Interviewer: The surface we are discussing belongs to an IS110 family transposase from Cyanophyceae, possibly one domain of it. The binder covering it is a nanobody, which grips mainly through three loops, CDR1 to CDR3. Numbering simply runs along each chain, not by an antibody scheme.
Target sequence: MARVLGLDIGKDFCVACLLENKPTELRQFYRETKFLEVKPSSKGISKLLELRPDVVVMEPTGTNYQRLWGDRLAEFGVEVWLVHNDRLPSYRASLDLPDKDDAADALALGCYYFDYKDSPKRFVAVRDRTVVRIL
Starting nanobody: QVQLVESGGGLVQAGGSLRLSCAASGYISSTKSMGWYRQAPGKERELVAGIILSEDFIYYADSVKGRFTISRDNAKNTVYLQMNSLKPEDTAVYYCAALRGGGLGSAYWGQGTQVTVSS

The predicted pose of the binder on its target:
Amino acid sequence: MARVLGLDIGKDFCVACLLENKPTELRQFYRETKFLEVKPSSKGISKLLELRPDVVVMEPTGTNYQRLWGDRLAEFGVEVWLVHNDRLPSYRASLDLPDKDDAADALALGCYYFDYKDSPKRFVAVRDRTVVRIL
Amino acid sequence: QVQLVESGGGLVQAGGSLRLSCAASGYISSTKSMGWYRQAPGKERELVAGIILSEDFIYYADSVKGRFTISRDNAKNTVYLQMNSLKPEDTAVYYCAALRGGGLGSAYWGQGTQVTVSS
Repeated sequence: MARVLGLDIGKDFCVACLLENKPTELRQFYRETKFLEVKPSSKGISKLLELRPDVVVMEPTGTNYQRLWGDRLAEFGVEVWLVHNDRLPSYRASLDLPDKDDAADALALGCYYFDYKDSPKRFVAVRDRTVVRIL
Repeated sequence: QVQLVESGGGLVQAGGSLRLSCAASGYISSTKSMGWYRQAPGKERELVAGIILSEDFIYYADSVKGRFTISRDNAKNTVYLQMNSLKPEDTAVYYCAALRGGGLGSAYWGQGTQVTVSS
């Protein structure tokens, strides 16, 4: 089973949610889960790595945030999956989770992987960095 | 085309120390990080400690924090793992890996070195 980290990247910190499957009772899972908040530091990256993620799912972001989060996780063997921004709002709305909520956003990104992992057009670049250039 | 050679494994009593070495050769300019992974029989391989070569960012698994120290010698392209206060739970094959910034499928691996900690 893939260990999937939904990662909501903010200005000052990220919120992370680790999933091994899409929860069947999503609102209950949201209420009962302890979401991890981490700052953009070596300590923050280490906390994410301790969850032993196979995959991190995040939105495309600027070069600085990609370097702070995506690239650092990838440098330790985590596959980085980027969700197309144009599809995420309607998907997010369909989940019936609180609006403007970083934890709900992180959970939604993790769920998106399980719903669409076999649909590569839903992602900006399915990550194996050595393969991306060929496509 | 990176070759990795590990050394320094062996049998040690609980509380003892070992120092693992991983010498890298070949086309190392594309390597972004190096790390030590371990695998006990019937278990998944896990990241123990890692270092990003372009920066002084170091990761330790919580189970080894304070006991293990990763370091490097850039002149020799060698990464070390100093393992102190060893526990029977540290028994595993230890692998050195060189990563290029993707998943573990694109990593270069050494052959592994056995570490056995007797109680």
What does the covered surface look like?

Designer: At its centre is a greasy spot, the target's Phe76, with Ile45 and Leu49 on a nearby helix. Charges surround it: Glu50 and Glu75 are negative, Arg67 and Arg72 positive. In the starting nanobody, CDR2 does much of the work. Its Ile52, Phe57 and Tyr59 all pack against Phe76, and its Glu55 pairs with the two arginines. From CDR3, Leu99 also reaches Phe76, while Leu104 rests on the target's Gly77. Structures and effects alike are computed, by comparing how a structure prediction model scores each interface; none is measured.

Interviewer: So the starting design is the first reference. Take a candidate with G50V, E55S and I58N in CDR2, plus G102I in CDR3. What do the old residues do?

Designer: Glu55 matters most, through its salt bridges to the target's Arg67 and Arg72. Gly50, Ile58 and Gly102 only graze Phe76, Ser46 and Ala74 in turn. The candidate ranks lower, so the reference stays. The model finds no dependable placement for it, which leaves no new contacts to read. A likely factor is that Ser55 has no charge to offer the arginines, though four changes arrive together.

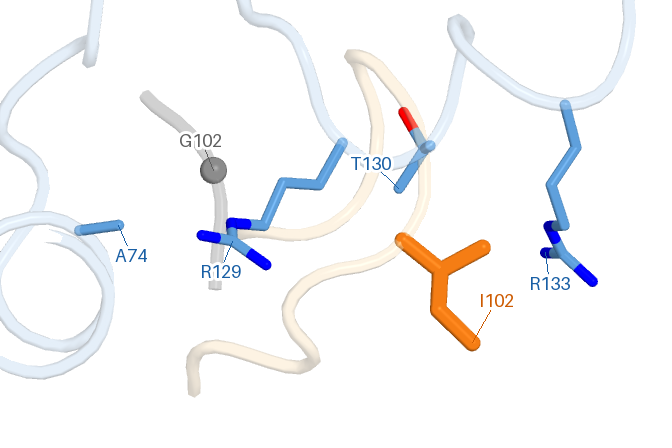
G102I, laid onto the earlier design's pose, with the old side chain gray, the new one orange and target residues Ala74, Arg129, Thr130 and Arg133 blue. In every panel, a dashed line is a polar contact in that particular model; the discussion ignores those that don't recur across predictions.

Interviewer: Next, G50T in CDR2 with G103R, L104F and S106R in CDR3.

Designer: Leu104 packs on the target's Gly77. Gly103 lightly meets Gly77 and Glu79, Gly50 brushes Phe76, and Ser106 has no lasting contact. Predicted affinity falls, and the reference is kept. Again the modelled complex is too uncertain to show what the new residues touch. All four changes add bulk, so crowding is a plausible cause, but no single one can be blamed.

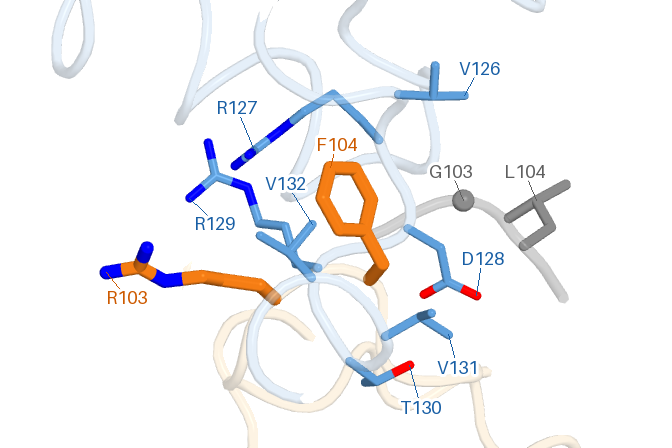
G103R and L104F, laid onto the earlier design's pose, near target residues Val126 to Val132.

Interviewer: What about Y59H in CDR2, together with L99N, G101E and S106K in CDR3?

Designer: Tyr59 is a busy residue: it packs on the target's Ser46, Leu49 and Phe76 and hydrogen-bonds to Glu50. Leu99 packs on Phe76, Gly101 skims Ala74 and Glu75, and Ser106 is idle. This group is expected to reduce affinity, and the reference does not change. Its binding position cannot be predicted with confidence. Asn99 may contribute by putting a polar group where leucine offered greasy bulk to Phe76, but the changes are not separated.

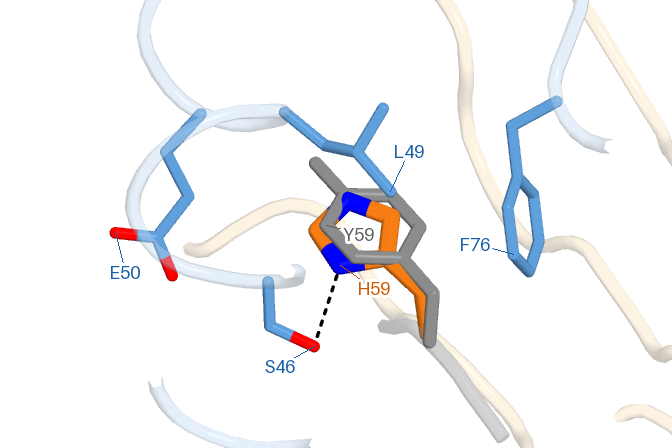
Y59H beside target residues Ser46, Leu49, Glu50 and Phe76.

Interviewer: Now a single change, G102Y in CDR3.

Designer: Gly102 has only a faint contact with the target's Ala74. Putting a large aromatic there leaves predicted affinity about where it was, so the reference is retained. Tyr102 still makes only light contact, with Ala74 and now Asp128. Added size seems to bring little when the ring finds nothing firm to lean on.

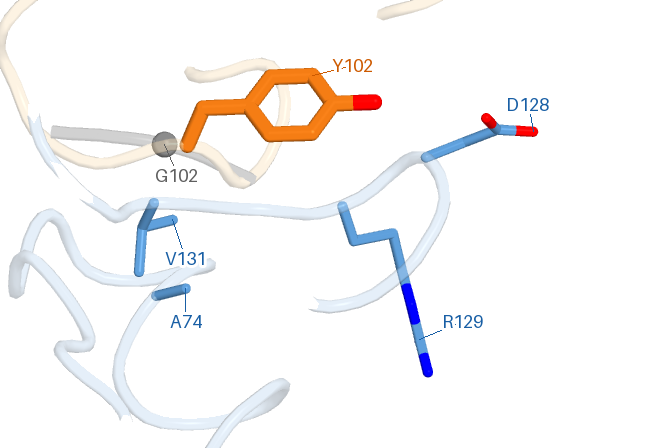
G102Y near target residues Ala74, Asp128, Arg129 and Val131.

Interviewer: And F57Y in CDR2 with G102L in CDR3?

Designer: Phe57 packs on the target's Ser42, Ile45 and Phe76, while Gly102 just reaches Ala74. The pair ranks lower than the reference, which stands. No trustworthy arrangement emerges for the new side chains. Tyr57 adds a polar hydroxyl to a mostly greasy contact, which may hurt, although Leu102 could share the responsibility.

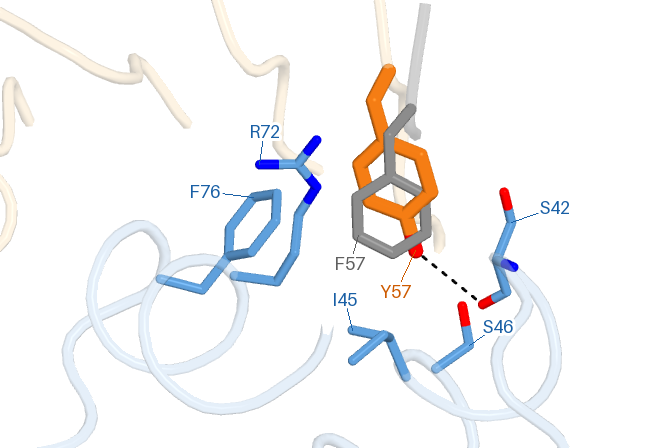
F57Y with target residues Ser42, Ile45, Ser46, Arg72 and Phe76.

Interviewer: Staying in CDR3, consider R100T and G103N.

Designer: Arg100 packs on the target's Thr130, and Gly103 sits lightly against Gly77 and Glu79. Predicted affinity drops, leaving the reference in place. The model does not commit to a position for this candidate either. Asn103 adds a side chain where glycine has none, so a tight fit there is one possible explanation; the result cannot be divided between the two changes.

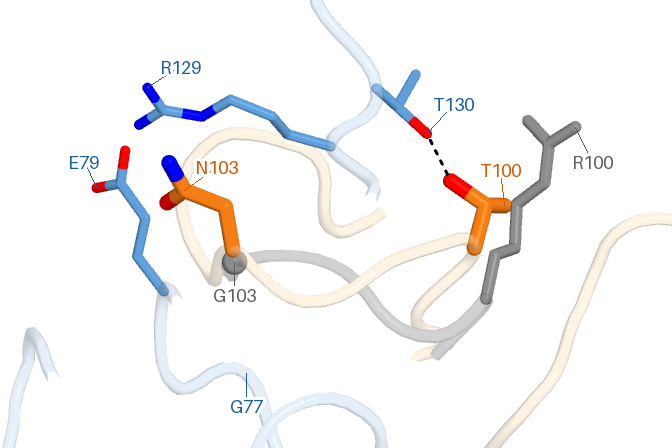
G103N and R100T near target residues Gly77, Glu79, Arg129 and Thr130.

Interviewer: Then two changes in CDR2, I51V and S54R.

Designer: Ile51 touches the target's Phe76 only slightly, and Ser54 has no steady partner. Together the changes are expected to enhance affinity, and this candidate becomes the reference. Val51 keeps the same slight touch. Arg54 forms a salt bridge with the target's Glu75, and the binder's Ile52 now also packs on Arg72. The new pairing of opposite charges is the likeliest reason, though I51V was not tested apart from it.

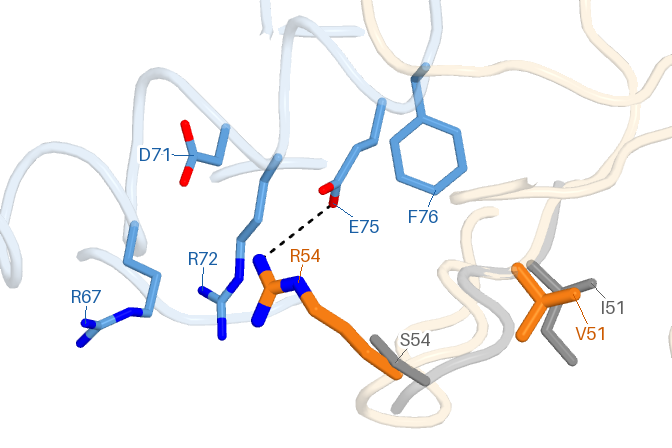
S54R and I51V with target residues Arg67, Asp71, Arg72, Glu75 and Phe76.

Interviewer: With Val51 and Arg54 in place, what does E55D do?

Designer: In this reference, Glu55 bridges to the target's Arg72 but also lies near Glu75, which carries the same negative charge. The shorter acid ranks higher, so Asp55 is carried forward. It keeps the salt bridge to Arg72 and is no longer listed close to Glu75. Relief from that repulsion is a reasonable inference. There are costs: Arg54 now comes near the like-charged Arg72, and the framework residue Leu47 loses its packing on Phe76.

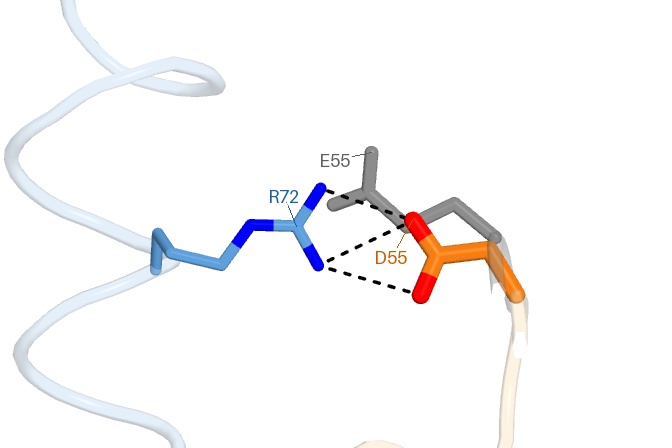
E55D facing the target's Arg72.

Interviewer: Two more in CDR2: D55Q and Y59W.

Designer: Asp55 holds the salt bridge to the target's Arg72. Tyr59 still packs on Ser46, Leu49 and Phe76 and hydrogen-bonds to Glu50. Predicted affinity falls steeply, and the reference remains. With no reliable placement, the fate of either contact is unknown. Gln55 is neutral, so it cannot replace the charge pairing with Arg72; how much the larger Trp59 adds to the loss is unclear.

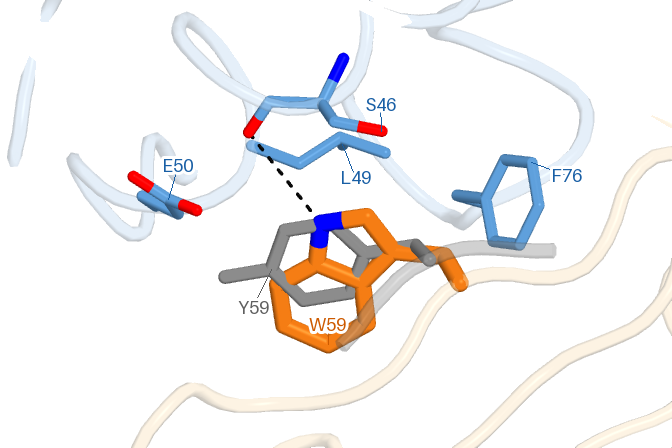
Y59W beside target residues Ser46, Leu49, Glu50 and Phe76.

Interviewer: Next come G50R and Y59V in CDR2, with G101A and G103A in CDR3.

Designer: Tyr59 has the contacts just described. The three glycines touch the target weakly: Gly50 at Phe76, Gly101 at Ala74, and Gly103 at Gly77, Val78 and Glu79. This candidate ranks far lower, and the reference holds. The predicted complex loses its definition. Val59 lacks both the aromatic ring and the hydroxyl of tyrosine, a probable part of the loss, but four changes are mixed here.

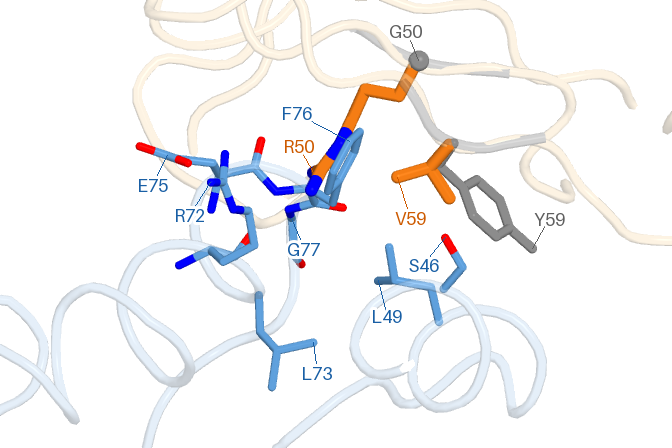
Y59V and G50R, laid onto the earlier design's pose, near target residues Ser46, Leu49, Arg72, Leu73, Glu75, Phe76 and Gly77.

Interviewer: G102Y has been seen alone on the starting design. What if it is made alone on the present reference?

Designer: Gly102 here makes slight contact with the target's Ala74, Val78 and Glu79. This time predicted affinity falls, and glycine stays in the reference. Yet Tyr102 packs on Ala74, Arg127 and Asp128, and the binder's Arg54 is no longer crowded by the like-charged Arg67. Both look favorable on paper, so the contacts do not explain the lower rank.

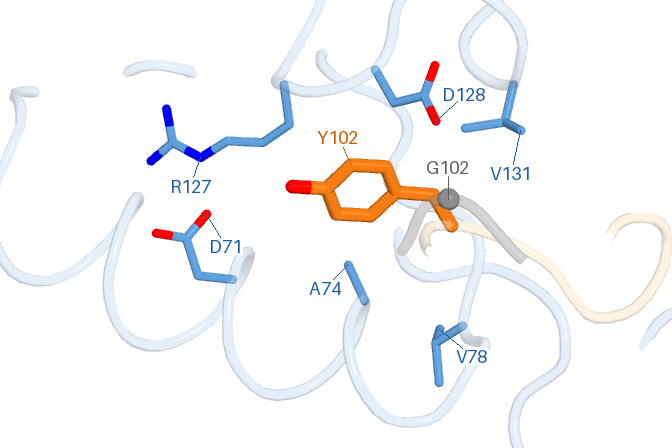
G102Y near target residues Asp71, Ala74, Val78, Arg127, Asp128 and Val131.

Interviewer: And R100T, this time by itself?

Designer: In the current reference, Arg100 of CDR3 has no steady contact with the target. Even so, its replacement ranks lower, and arginine is kept. Thr100 has no steady contact either. The only listed difference is that Arg54 moves out of the target's Arg67's reach, which should not hurt. The cause is not visible in the contacts.

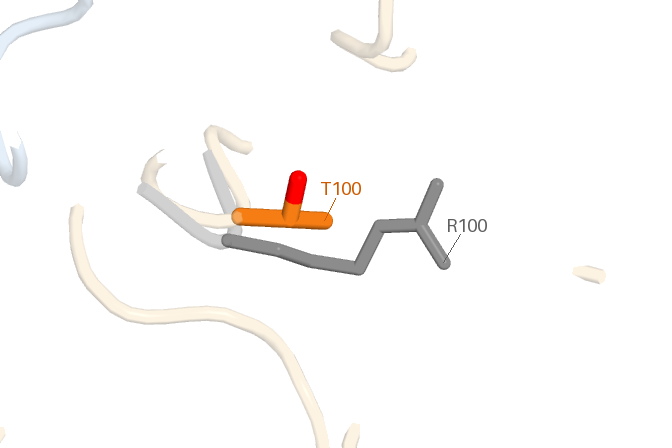
R100T, with no target residue close enough to be drawn.

Interviewer: Back to CDR2, with D55E and F57Y.

Designer: Asp55 bridges to the target's Arg72, and Phe57 packs on Ser42, Ile45, Arg72 and Phe76. The pair is expected to reduce affinity sharply, so the reference is unchanged. Its pose is too unsure for contacts to be assigned. Tyr57 again brings a hydroxyl to a largely greasy site, which may matter; Glu55 also undoes a change that ranked higher alone.

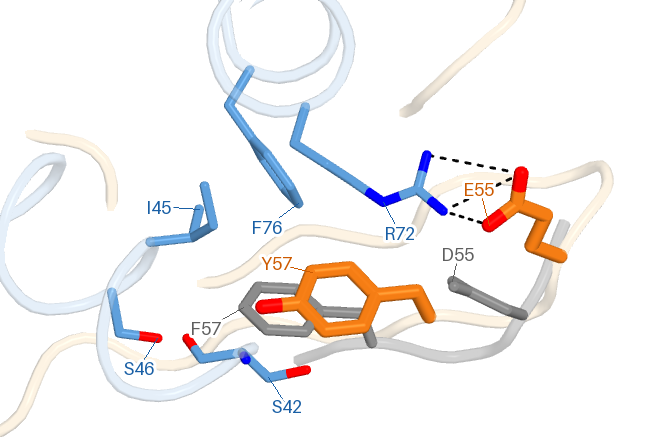
F57Y and D55E with target residues Ser42, Ile45, Ser46, Arg72 and Phe76.

Interviewer: G103D alone, in CDR3?

Designer: Gly103 lightly touches the target's Gly77, Val78 and Glu79. The aspartate ranks lower, and the reference keeps its glycine. Asp103 ends up close to Glu79, so repulsion between two negative charges is the natural suspect. Arg54's closeness to the target's Arg67 also disappears, which would not be expected to do harm.

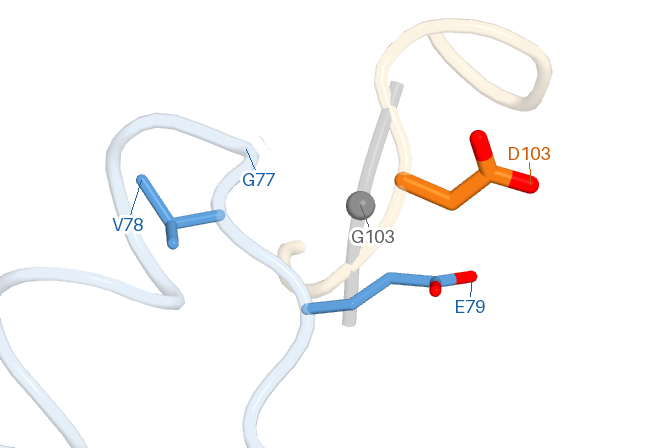
G103D near target residues Gly77, Val78 and Glu79.

Interviewer: Now four at once: S33G in CDR1, V51I in CDR2, and G102Y and S106D in CDR3.

Designer: Ser33 hydrogen-bonds to the backbone of the target's Glu75. Val51 barely meets Phe76, Gly102 touches Ala74, Val78 and Glu79 lightly, and Ser106 is free of the target. Predicted affinity rises, and all four changes enter the reference, returning position 51 to isoleucine. Tyr102 now hydrogen-bonds to the target's Arg129 and packs on it. Gly33 keeps only a faint touch on Glu75, Ile51 matches the valine, Asp106 contacts nothing, and Ile52 no longer packs on Arg72. The Arg129 contact is the clearest gain, but G102Y did not help alone, so the credit belongs to the group.

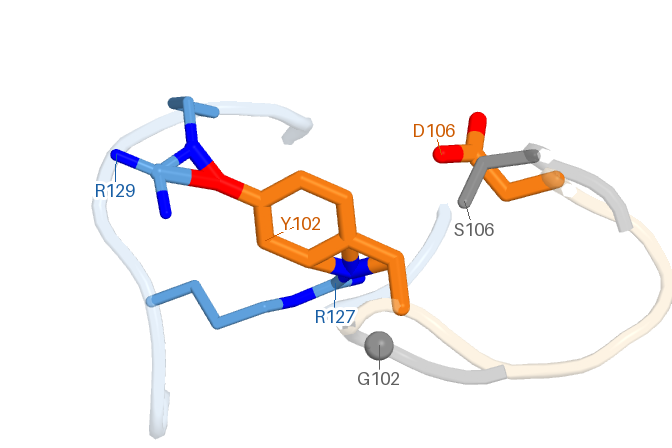
G102Y and S106D with target residues Arg127 and Arg129.

Interviewer: From that reference, F57E in CDR2 and L99P in CDR3.

Designer: Phe57 packs on the target's Ser42, Ile45, Arg72 and Phe76; Leu99 packs on Phe76. The candidate ranks far lower and is set aside. The model cannot place it convincingly. Glu57 would bring a charge to a site lined by Ile45 and Phe76, a poor match even with Arg72 nearby. Pro99 may add to the damage.

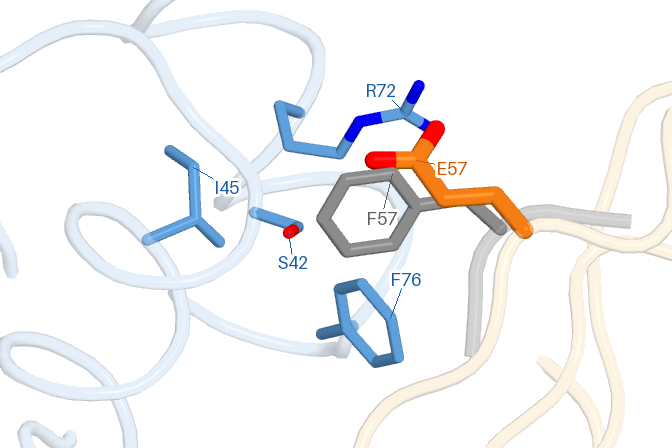
F57E, laid onto the earlier design's pose, with target residues Ser42, Ile45, Arg72 and Phe76.

Interviewer: I52Q and Y59G, both in CDR2?

Designer: Ile52 packs on the target's Glu75 and Phe76. Tyr59 covers Ser46, Leu49 and Phe76 and hydrogen-bonds to Glu50. A large loss of affinity is predicted, and the reference stays. No settled interface remains to examine. Gly59 has no side chain to make tyrosine's contacts, and Gln52 is more polar than isoleucine; either could contribute.

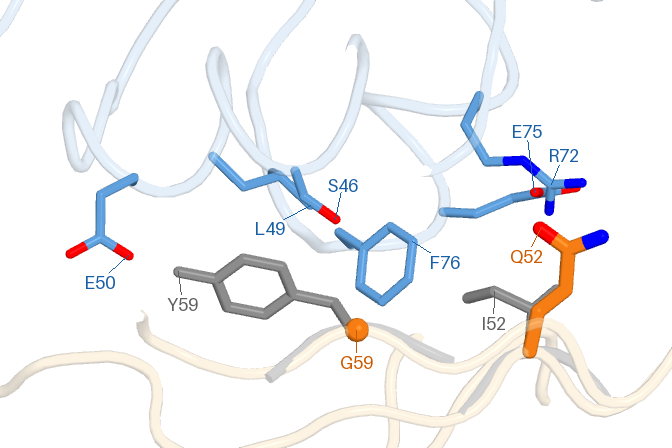
I52Q and Y59G, laid onto the earlier design's pose, with target residues Ser46, Leu49, Glu50, Arg72, Glu75 and Phe76.

Interviewer: And S29G, in CDR1?

Designer: Ser29 has no steady contact with the target. Predicted affinity is essentially level, so the serine is kept. Gly29 makes no contact either, which fits a position away from the interface.

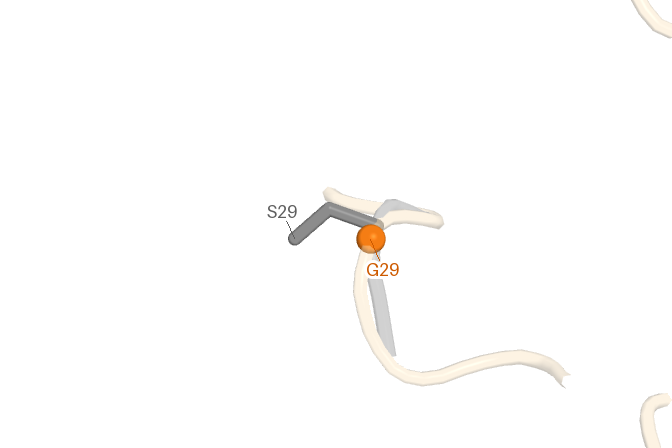
S29G, with no target residue close enough to be drawn.

Interviewer: Which design now stands as the overall best?

Designer: The reference that carries S33G, S54R, E55D, G102Y and S106D relative to the start. It ranks far higher than the starting design, and its modelled interface is confident, though whether it binds in reality is unknown.
Best design: QVQLVESGGGLVQAGGSLRLSCAASGYISSTKGMGWYRQAPGKERELVAGIILRDDFIYYADSVKGRFTISRDNAKNTVYLQMNSLKPEDTAVYYCAALRGYGLGDAYWGQGTQVTVSS

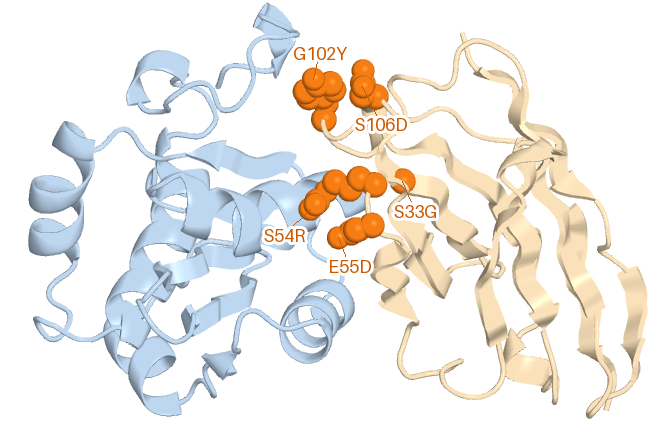
The whole complex, target pale blue and binder pale orange, with the side chains that differ from the start as orange spheres.

Interviewer: What, then, does this target want from a binder?

Designer: The predictions favor a greasy, aromatic core around the target's Phe76. Binder positions 52, 57, 59 and 99 carry it as Ile, Phe, Tyr and Leu. Every candidate that altered one of them ranked lower, including four different replacements for Tyr59. All those changes came in company, so the case for each residue is strong but not isolated.

Around that core, charges should be matched. An acid at position 55 suits the target's Arg72, and aspartate ranks above glutamate in a direct comparison. Arginine at position 54 suits Glu75, though it arrived with I51V. At position 103, glycine is the safest choice: every replacement ranked lower, and aspartate did so alone, beside Glu79.

Two positions call for caution. Tyrosine at 102 is neutral, unfavorable or part of a gain depending on its surroundings, so it should be judged in context, with Arg129 as its promising partner. Arg100 is worth keeping even though its contacts do not show why. What to avoid, then, is polar or charged groups against the greasy core, a neutral residue at 55, and negative charge near Glu79.